Mutating a minibinder against a BLUF domain protein

The target is a BLUF domain-containing protein from Comamonadaceae. Its binding site spans helices, strands and loops, and mixes nonpolar side chains with charged ones.

Target sequence: MLKRLIYGSRAVDANSTNLRAILTASRIGNPKAGITGALCLLDGVYMQYLEGDECAVEALYARIEVDARHRAPVVLDRTFIAVREFPEWSMALLAWDERIKAIMGLHGLRPPGSTPRDIAPDHAAAFFRALAATPNWVSL

Starting binder, 74 residues: SKEKEEVRKLLDKIKDLFENPLKTKEEKEEQKRFSKMTLELALIIIEDWGVEGAEEFREELMKEFDEVAEKALS

Co-folded model of the target and the binder:
Amino acid sequence: MLKRLIYGSRAVDANSTNLRAILTASRIGNPKAGITGALCLLDGVYMQYLEGDECAVEALYARIEVDARHRAPVVLDRTFIAVREFPEWSMALLAWDERIKAIMGLHGLRPPGSTPRDIAPDHAAAFFRALAATPNWVSL
Amino acid sequence: SKEKEEVRKLLDKIKDLFENPLKTKEEKEEQKRFSKMTLELALIIIEDWGVEGAEEFREELMKEFDEVAEKALS
């Protein structure tokens, strides 16, 4: 049973304490569970797209949710899926430009001061698909 | 290492984005802010993955980023 989970939080800046806490929680589960996905940091909105076995994805998010170093993560999408959308992406990062700014606007993210809740309802997966269609990604 | 090569590619893409002569000062400041956050995130990830020499690599690439951004905004 494959599941997609997209969550976001407001990252005031790229300070290493907050990012390391998020990455530590993500990394503990990913190597053992075969989780694929993507991570983006856009105008202070941190978002992570996770896909994999249902139990693995839910366990990873449960660790993220209780980590005292996270800034109240918000679930934006939580859906059973038939196939992985990003099977080759253990961690993909996005290089920002005006194309990305336009996509942000179409999905409700209006810099400055955007928050995860600014994404239009039920649009989180469409947002990641729009970003994935751009040449702006680097896969680590 | 492969991880360092991929982060270098990210920095190269960022450098290309600063070379657009039609960007306003405000657009360049915006580009700097988002690009710095993304580059820092990439560098933190490879350091947490235990890539050899990642701390020195982070210092090198952040210095290079700062120089490119400063030149673009001057």
């Amino acid at each position: 049973m494959l599941k997609r989970l997209i969550y976001g939080s407001r990252a005031v800046d790229a300070n290493s304490t907050n990012l390391r806490a998020i990455l530590t929680a993500s990394r503990i589960g990913n190597p053992k569970a075969g989780i694929t996905g993507a991570l983006c940091l856009l105008d202070g909105v941190y978002m992570q797209y996770l896909e994999g076995d249902e139990c693995a994805v839910e366990a990873l998010y449960a660790r993220i949710e209780v980590d005292a170093r996270h800034r109240a993560p918000v679930v934006l999408d939580r859906t059973f899926i038939a196939v992985r959308e990003f099977p080759e992406w253990s961690m993909a990062l996005l290089a920002w430009d005006e194309r990305i700014k336009a996509i942000m606007g179409l999905h409700g993210l209006r810099p400055p001061g955007s928050t995860p809740r600014d994404i239009a309802p039920d649009h989180a997966a469409a947002f990641f698909r729009a970003l994935a269609a751009t040449p702006n990604w680097v896969s680590l | 290492s492969k991880e360092k090569e991929e982060v270098r590619k990210l920095l190269d893409k960022i450098k290309d984005l600063f070379e657009n002569p039609l960007k306003t000062k405000e657009e360049k400041e915006e580009q700097k802010r988002f690009s710095k956050m993304t580059l820092e995130l990439a560098l933190i990830i490879i350091e947490d993955w235990g890539v050899e020499g990642a701390e020195e690599f982070r210092e090198e690439l952040m210095k290079e980023f700062d120089e490119v951004a400063e030149k673009a905004l001057s």

The binder meets the site mainly through its first two helices. Each trial mutates the working design, the best one so far, and is judged against it. All structures and binding effects here are predicted by computer, and none is measured in a laboratory.

Problem 1. Binder E27, in helix 2, lies close to another negative charge, target E98. What does the shorter acid of E27D do?

Solution. Predicted affinity is about the same, so the starting binder remains the working design. D27 makes no lasting contact with the target, and binder K23 loses its salt bridge to target E98. Less repulsion may be offset by less attraction.

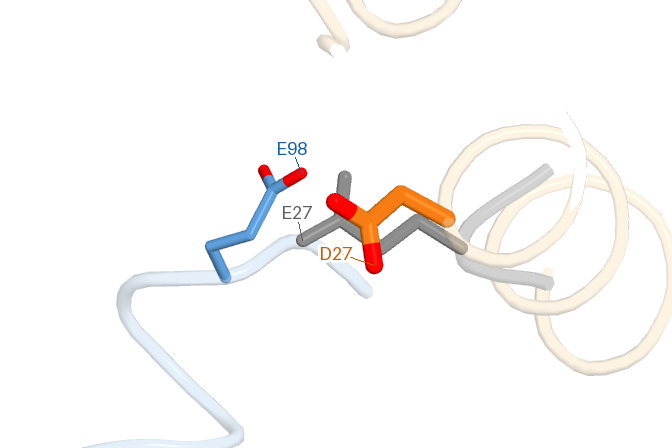
E27D near target E98, with the old side chain gray, the new one orange and the target's residues blue. Here and below, any dashes link polar atoms that lie close in one sampled model; only those that persist from model to model count as bonds in the text.

Problem 2. Binder E6, in helix 1, rests against target L140. What follows when E6K reverses its charge?

Solution. The mutation is predicted to strengthen binding and joins the working design. K6 rests against the same leucine, so the contacts do not explain the gain.

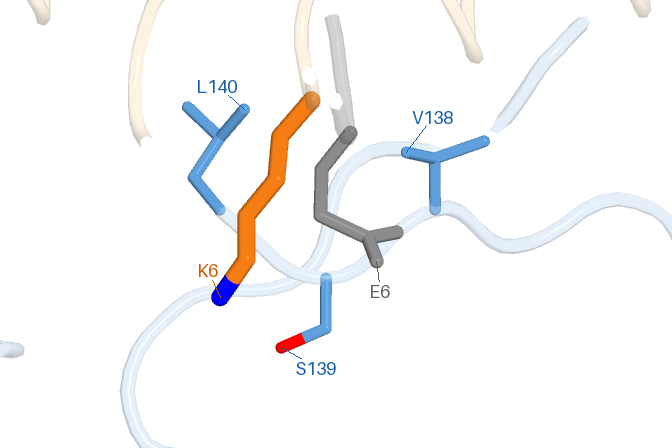
E6K beside target V138, S139 and L140.

Problem 3. Binder F34, in helix 2, sits against target D43, W96 and P111. How does the larger ring of F34W fare?

Solution. The predicted effect is neutral, and F34 stays. Tryptophan keeps target D43 and W96 and trades P111 for target L41, while binder M37 reaches target D13. This spot seems to accept either aromatic side chain.

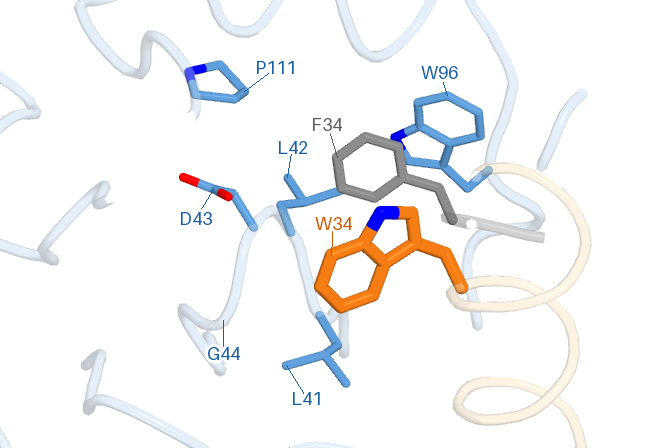
F34W among target L41, D43, W96 and P111.

Problem 4. Binder E30, in helix 2, touches target W96 and K101 and forms a salt bridge with the lysine. What happens when E30Q removes the charge?

Solution. Predicted binding hardly changes, and E30 is retained. Glutamine still touches target W96 but lets go of K101, which suggests that the salt bridge contributes little.

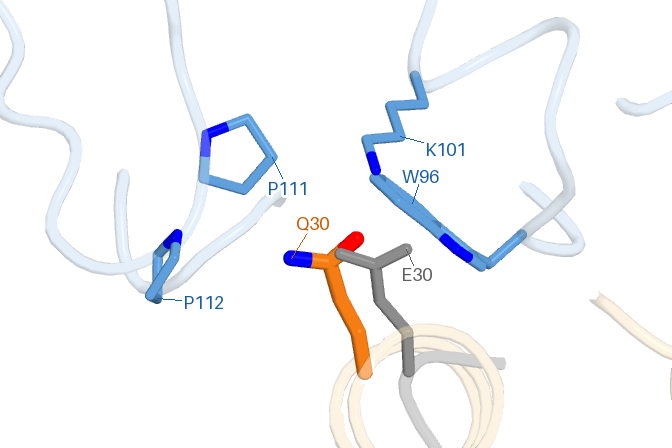
E30Q with target W96, K101, P111 and P112.

Problem 5. Binder S35, in helix 2, only grazes target W96. What comes of placing an aromatic ring there with S35F?

Solution. Predicted affinity is lower, so the serine stays. The binder shifts, and F35 merely brushes target L94. Binder A42 and W49 gain contacts, but binder L17 leaves target D97 and binder E30 leaves target K101. The ring probably does not fit the original arrangement.

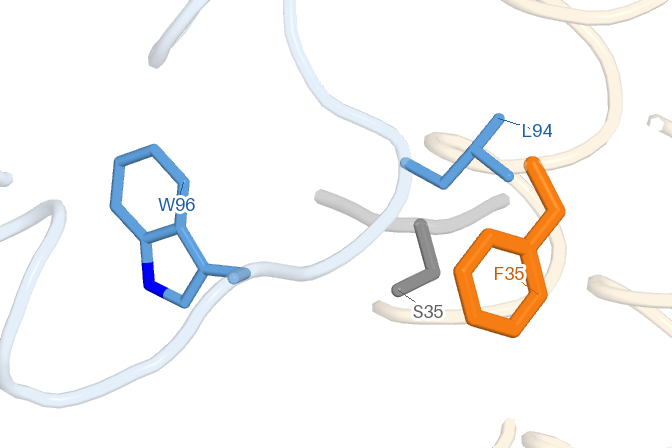
S35F near target L94 and W96.

Problem 6. Binder L10, in helix 1, lies against target V138. What is the effect of trimming it with L10A?

Solution. The predicted effect is negative, and L10 is kept. Alanine still touches target V138, but presumably buries less nonpolar surface. Elsewhere, binder K13 gains a hydrogen bond to the backbone of target W137, binder R58 nears the like-charged target R20, and binder E30 no longer lies against target K101.

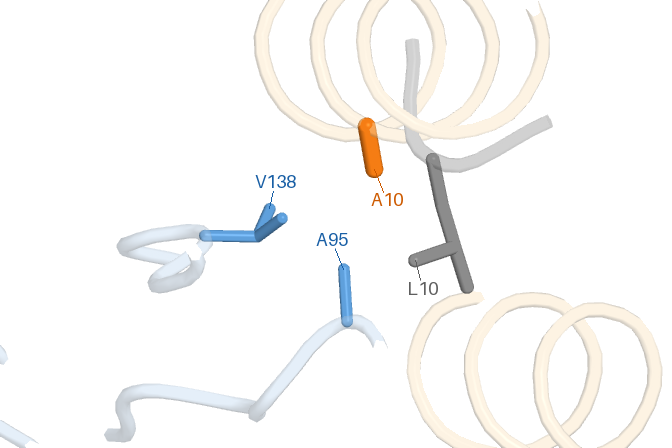
L10A beside target A95 and V138.

Problem 7. Binder E30 still touches target W96 and pairs with target K101. How does the nonpolar replacement E30F compare?

Solution. E30F is predicted to weaken binding and is set aside. The ring contacts target D43, W96 and P111, and binder E27 takes over the salt bridge to target K101. Since glutamine is tolerated here, the likely cost is the ring's bulk or lack of polarity rather than the missing charge.

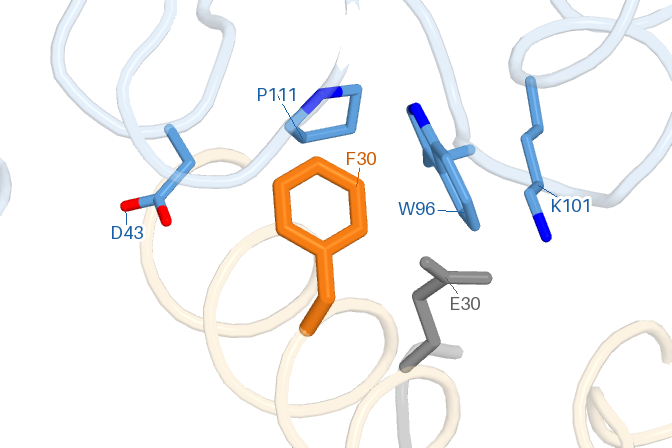
E30F among target D43, W96, K101 and P111.

Problem 8. Binder K13, in helix 1, touches target A95, N136 and V138 and forms a hydrogen bond to the backbone of target P135. What does K13F change?

Solution. Predicted affinity stays about level, and the lysine remains. Phenylalanine keeps target A95 and N136, giving up V138 and the hydrogen bond. Its nonpolar surface may make up for those losses.

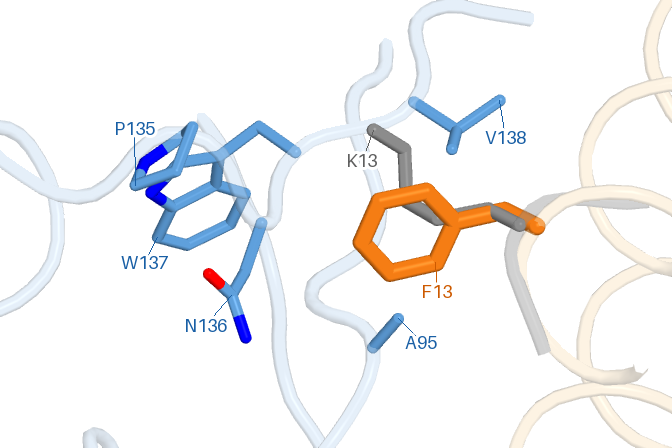
K13F with target A95 and residues P135 to V138.

Problem 9. Binder Q31, in helix 2, forms a hydrogen bond to the backbone of target W96 and lies against target W96 and D97. How does Q31F fare?

Solution. The predicted effect is negative, so Q31 stays. The binder moves, F31 settles on target L94, and binder L17 and E30 lose target D97 and K101 respectively. Phenylalanine cannot supply the hydrogen bond, and its bulk may also push the helix out of place.

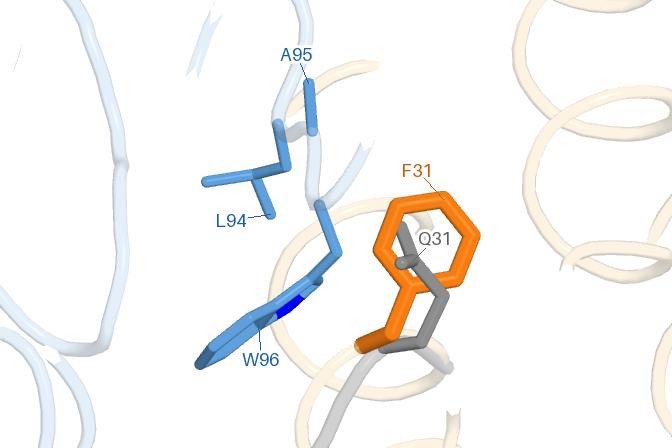
Q31F near target L94, A95 and W96, with the old binder laid onto the new pose.

Problem 10. Binder E40, in helix 2, has no consistent partner on the target. What does the small, branched side chain of E40V do?

Solution. Binding is predicted to be much the same, and the mutation is not adopted. Valine picks up a contact with target A14, apparently too minor to matter.

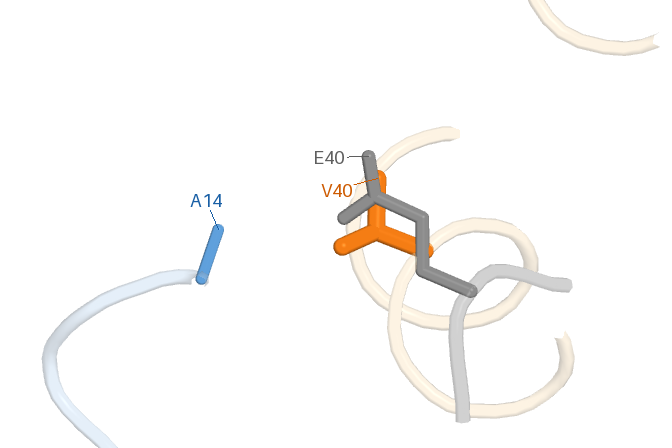
E40V beside target A14.

Problem 11. What if the same unpartnered binder E40 loses its side chain altogether, in E40G?

Solution. There is no clear change in predicted affinity, and E40 remains. Glycine only skims target A14. With glutamate, valine and glycine faring alike, this position seems to contribute little.

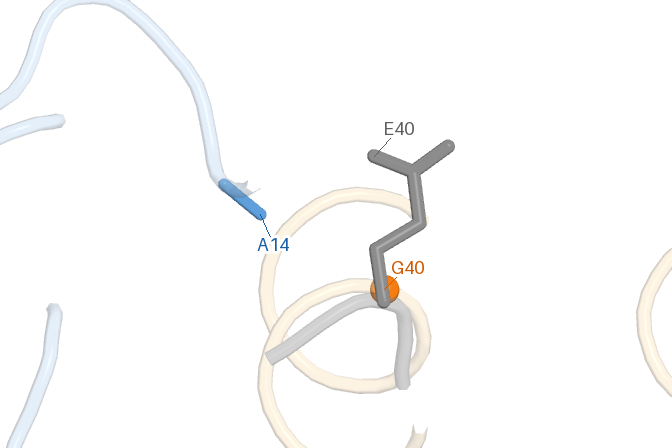
E40G beside target A14.

Problem 12. Binder D48, in helix 2, makes faint contact with target L23 and T24. What follows from the longer, positive side chain of D48R?

Solution. The predicted effect is neutral, so the aspartate stays. Arginine lies against both target residues and forms a hydrogen bond to T24. Bringing a positive charge near target R20 may cancel the benefit.

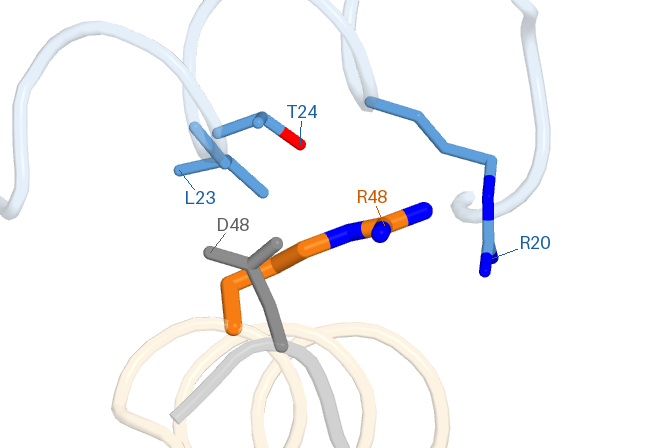
D48R with target R20, L23 and T24.

Problem 13. Binder A42, in helix 2, lightly touches target L93. What happens with A42R?

Solution. Predicted affinity is far lower, and A42 is kept. The variant cannot be placed on the target with confidence, so its contacts are unknown. A long, charged side chain is probably hard to accommodate against this nonpolar surface.

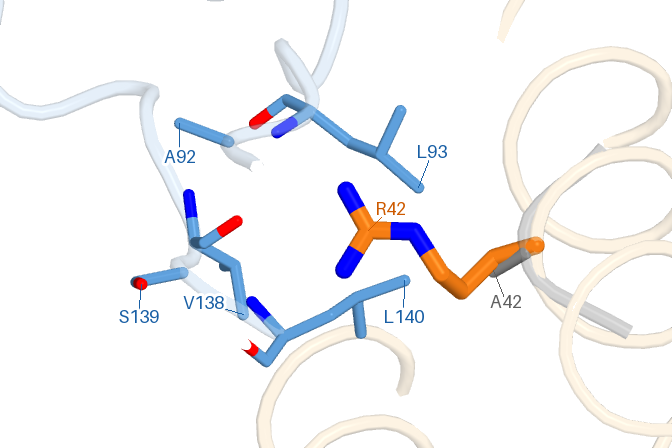
A42R laid onto the earlier design's pose, near target A92, L93, V138 and L140.

Problem 14. With binder A42 still just reaching target L93, how does the nonpolar mutation A42L do?

Solution. It is predicted to weaken binding and is dropped. Leucine reaches target M91 and L140, but the binder shifts, parting its K13 from target V138 and its E30 from target K101. Taken with the arginine result, this suggests that space is tight even for a side chain of matching chemistry.

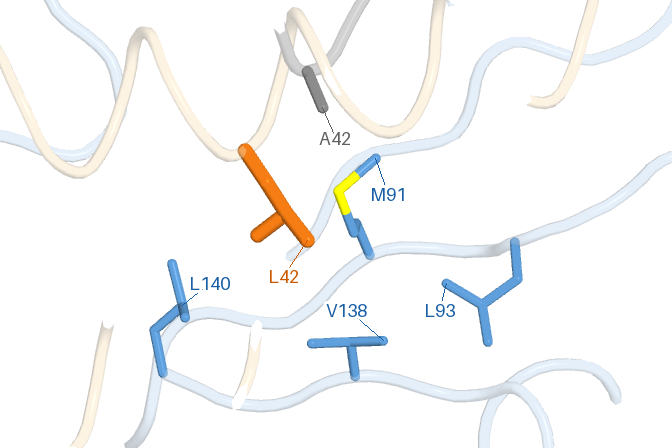
A42L among target M91, L93, V138 and L140.

Problem 15. Binder M37, in helix 2, brushes target A14, L41 and G44. What does introducing an acid with M37E do?

Solution. The predicted effect is positive, and M37E joins E6K in the working design. E37 lies against target L41 and forms hydrogen bonds to the backbone of target D43 and G44, while binder F34 gains target M104. A carboxylate readily accepts hydrogen bonds from backbone NH groups, which probably suits this loop better than a loosely placed methionine.

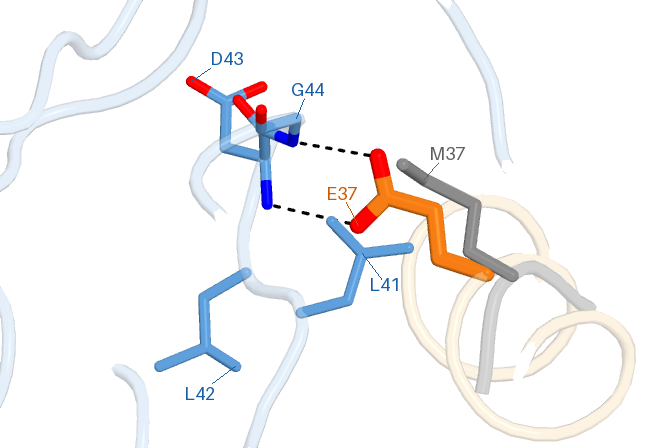
M37E beside target L41, L42, D43 and G44.

Problem 16. Binder L41, in helix 2, nestles among target leucines L19, L23, L39, L41 and L93. What is the effect of the unbranched side chain of L41M?

Solution. Predicted affinity is much higher, and the mutation is carried forward. Of those leucines, binder M41 keeps only target L41. Binder K6 gains a hydrogen bond to the backbone of target S139, and binder L10 and T38 now touch target L93. Binder L10, F34 and I45 lose target V138, M104 and L93 respectively. Flexible methionine may let both helices seat better, though the contacts alone do not explain so large a gain.

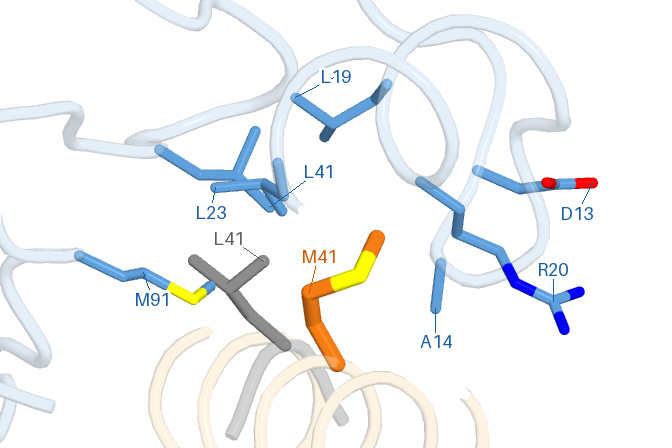
Binder L41M among target A14, L19, L23, L41 and M91.

Problem 17. In the current working design, binder D48 forms a salt bridge with target R20. How does D48Y fare?

Solution. The mutation is predicted to weaken binding, so D48 stays. Tyrosine rests on target L23 and forms hydrogen bonds to target T24, including its backbone, but the salt bridge is gone and binder I44 also loses target R20. Those losses probably outweigh the gains. The neutral D48R mutation comes from an earlier working design that has no such bridge to lose.

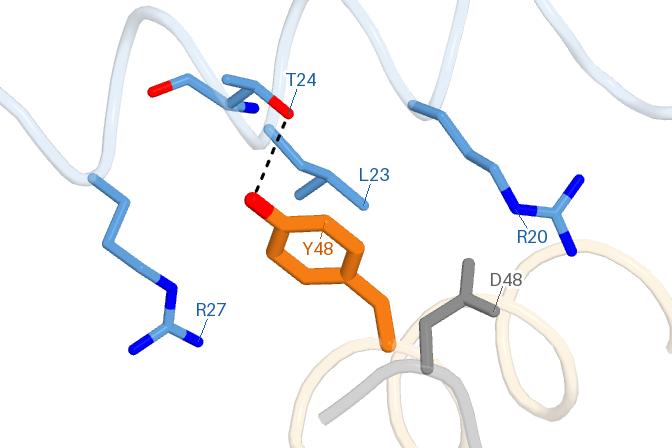
D48Y with target R20, L23, T24 and R27.

The best design overall carries E6K, M37E and L41M. Its predicted binding is far stronger than that of the starting binder, and its interface is modelled with confidence.

Final sequence: SKEKEKVRKLLDKIKDLFENPLKTKEEKEEQKRFSKETLEMALIIIEDWGVEGAEEFREELMKEFDEVAEKALS

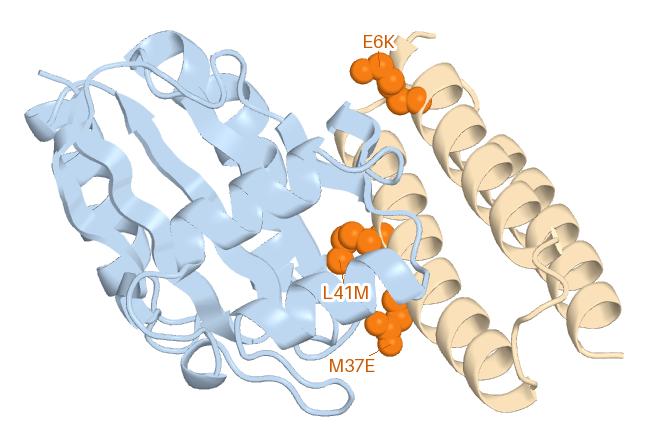
The whole final complex, with the target pale blue, the binder pale orange and the side chains of E6K, M37E and L41M as orange spheres.

The predictions favor a binder that covers the target's nonpolar surface with both helices. In helix 1, binder L10, I14 and L17 gather on target A95, and leucine is preferred to alanine at position 10. In helix 2, an aromatic residue at 34 meets target W96, methionine at 41 meets target L41, and binder I45 and W49 between them cover target L23, M91, R27 and L140. Methionine in place of leucine at binder position 41 brings the largest predicted gain.

Among the binder's polar residues, the predictions favor lysine over glutamate at 6, near the end of the target chain, and glutamine over phenylalanine at 31, beside target W96. They favor aspartate at 48 once it pairs with target R20. They also favor glutamate at 37, by the target's D43 and G44 loop, although its hydrogen bonds are not among the final design's contacts. Binder positions 13, 27 and 40 tolerate the mutations tried, and position 30 accepts glutamate or glutamine.

The changes to avoid are large side chains at binder positions 35 and 42, above all arginine at 42, and aromatic rings in place of the polar residues at 30, 31 and 48. Several of these mutations make new contacts yet lower predicted affinity, so a new contact has to be weighed against what it displaces.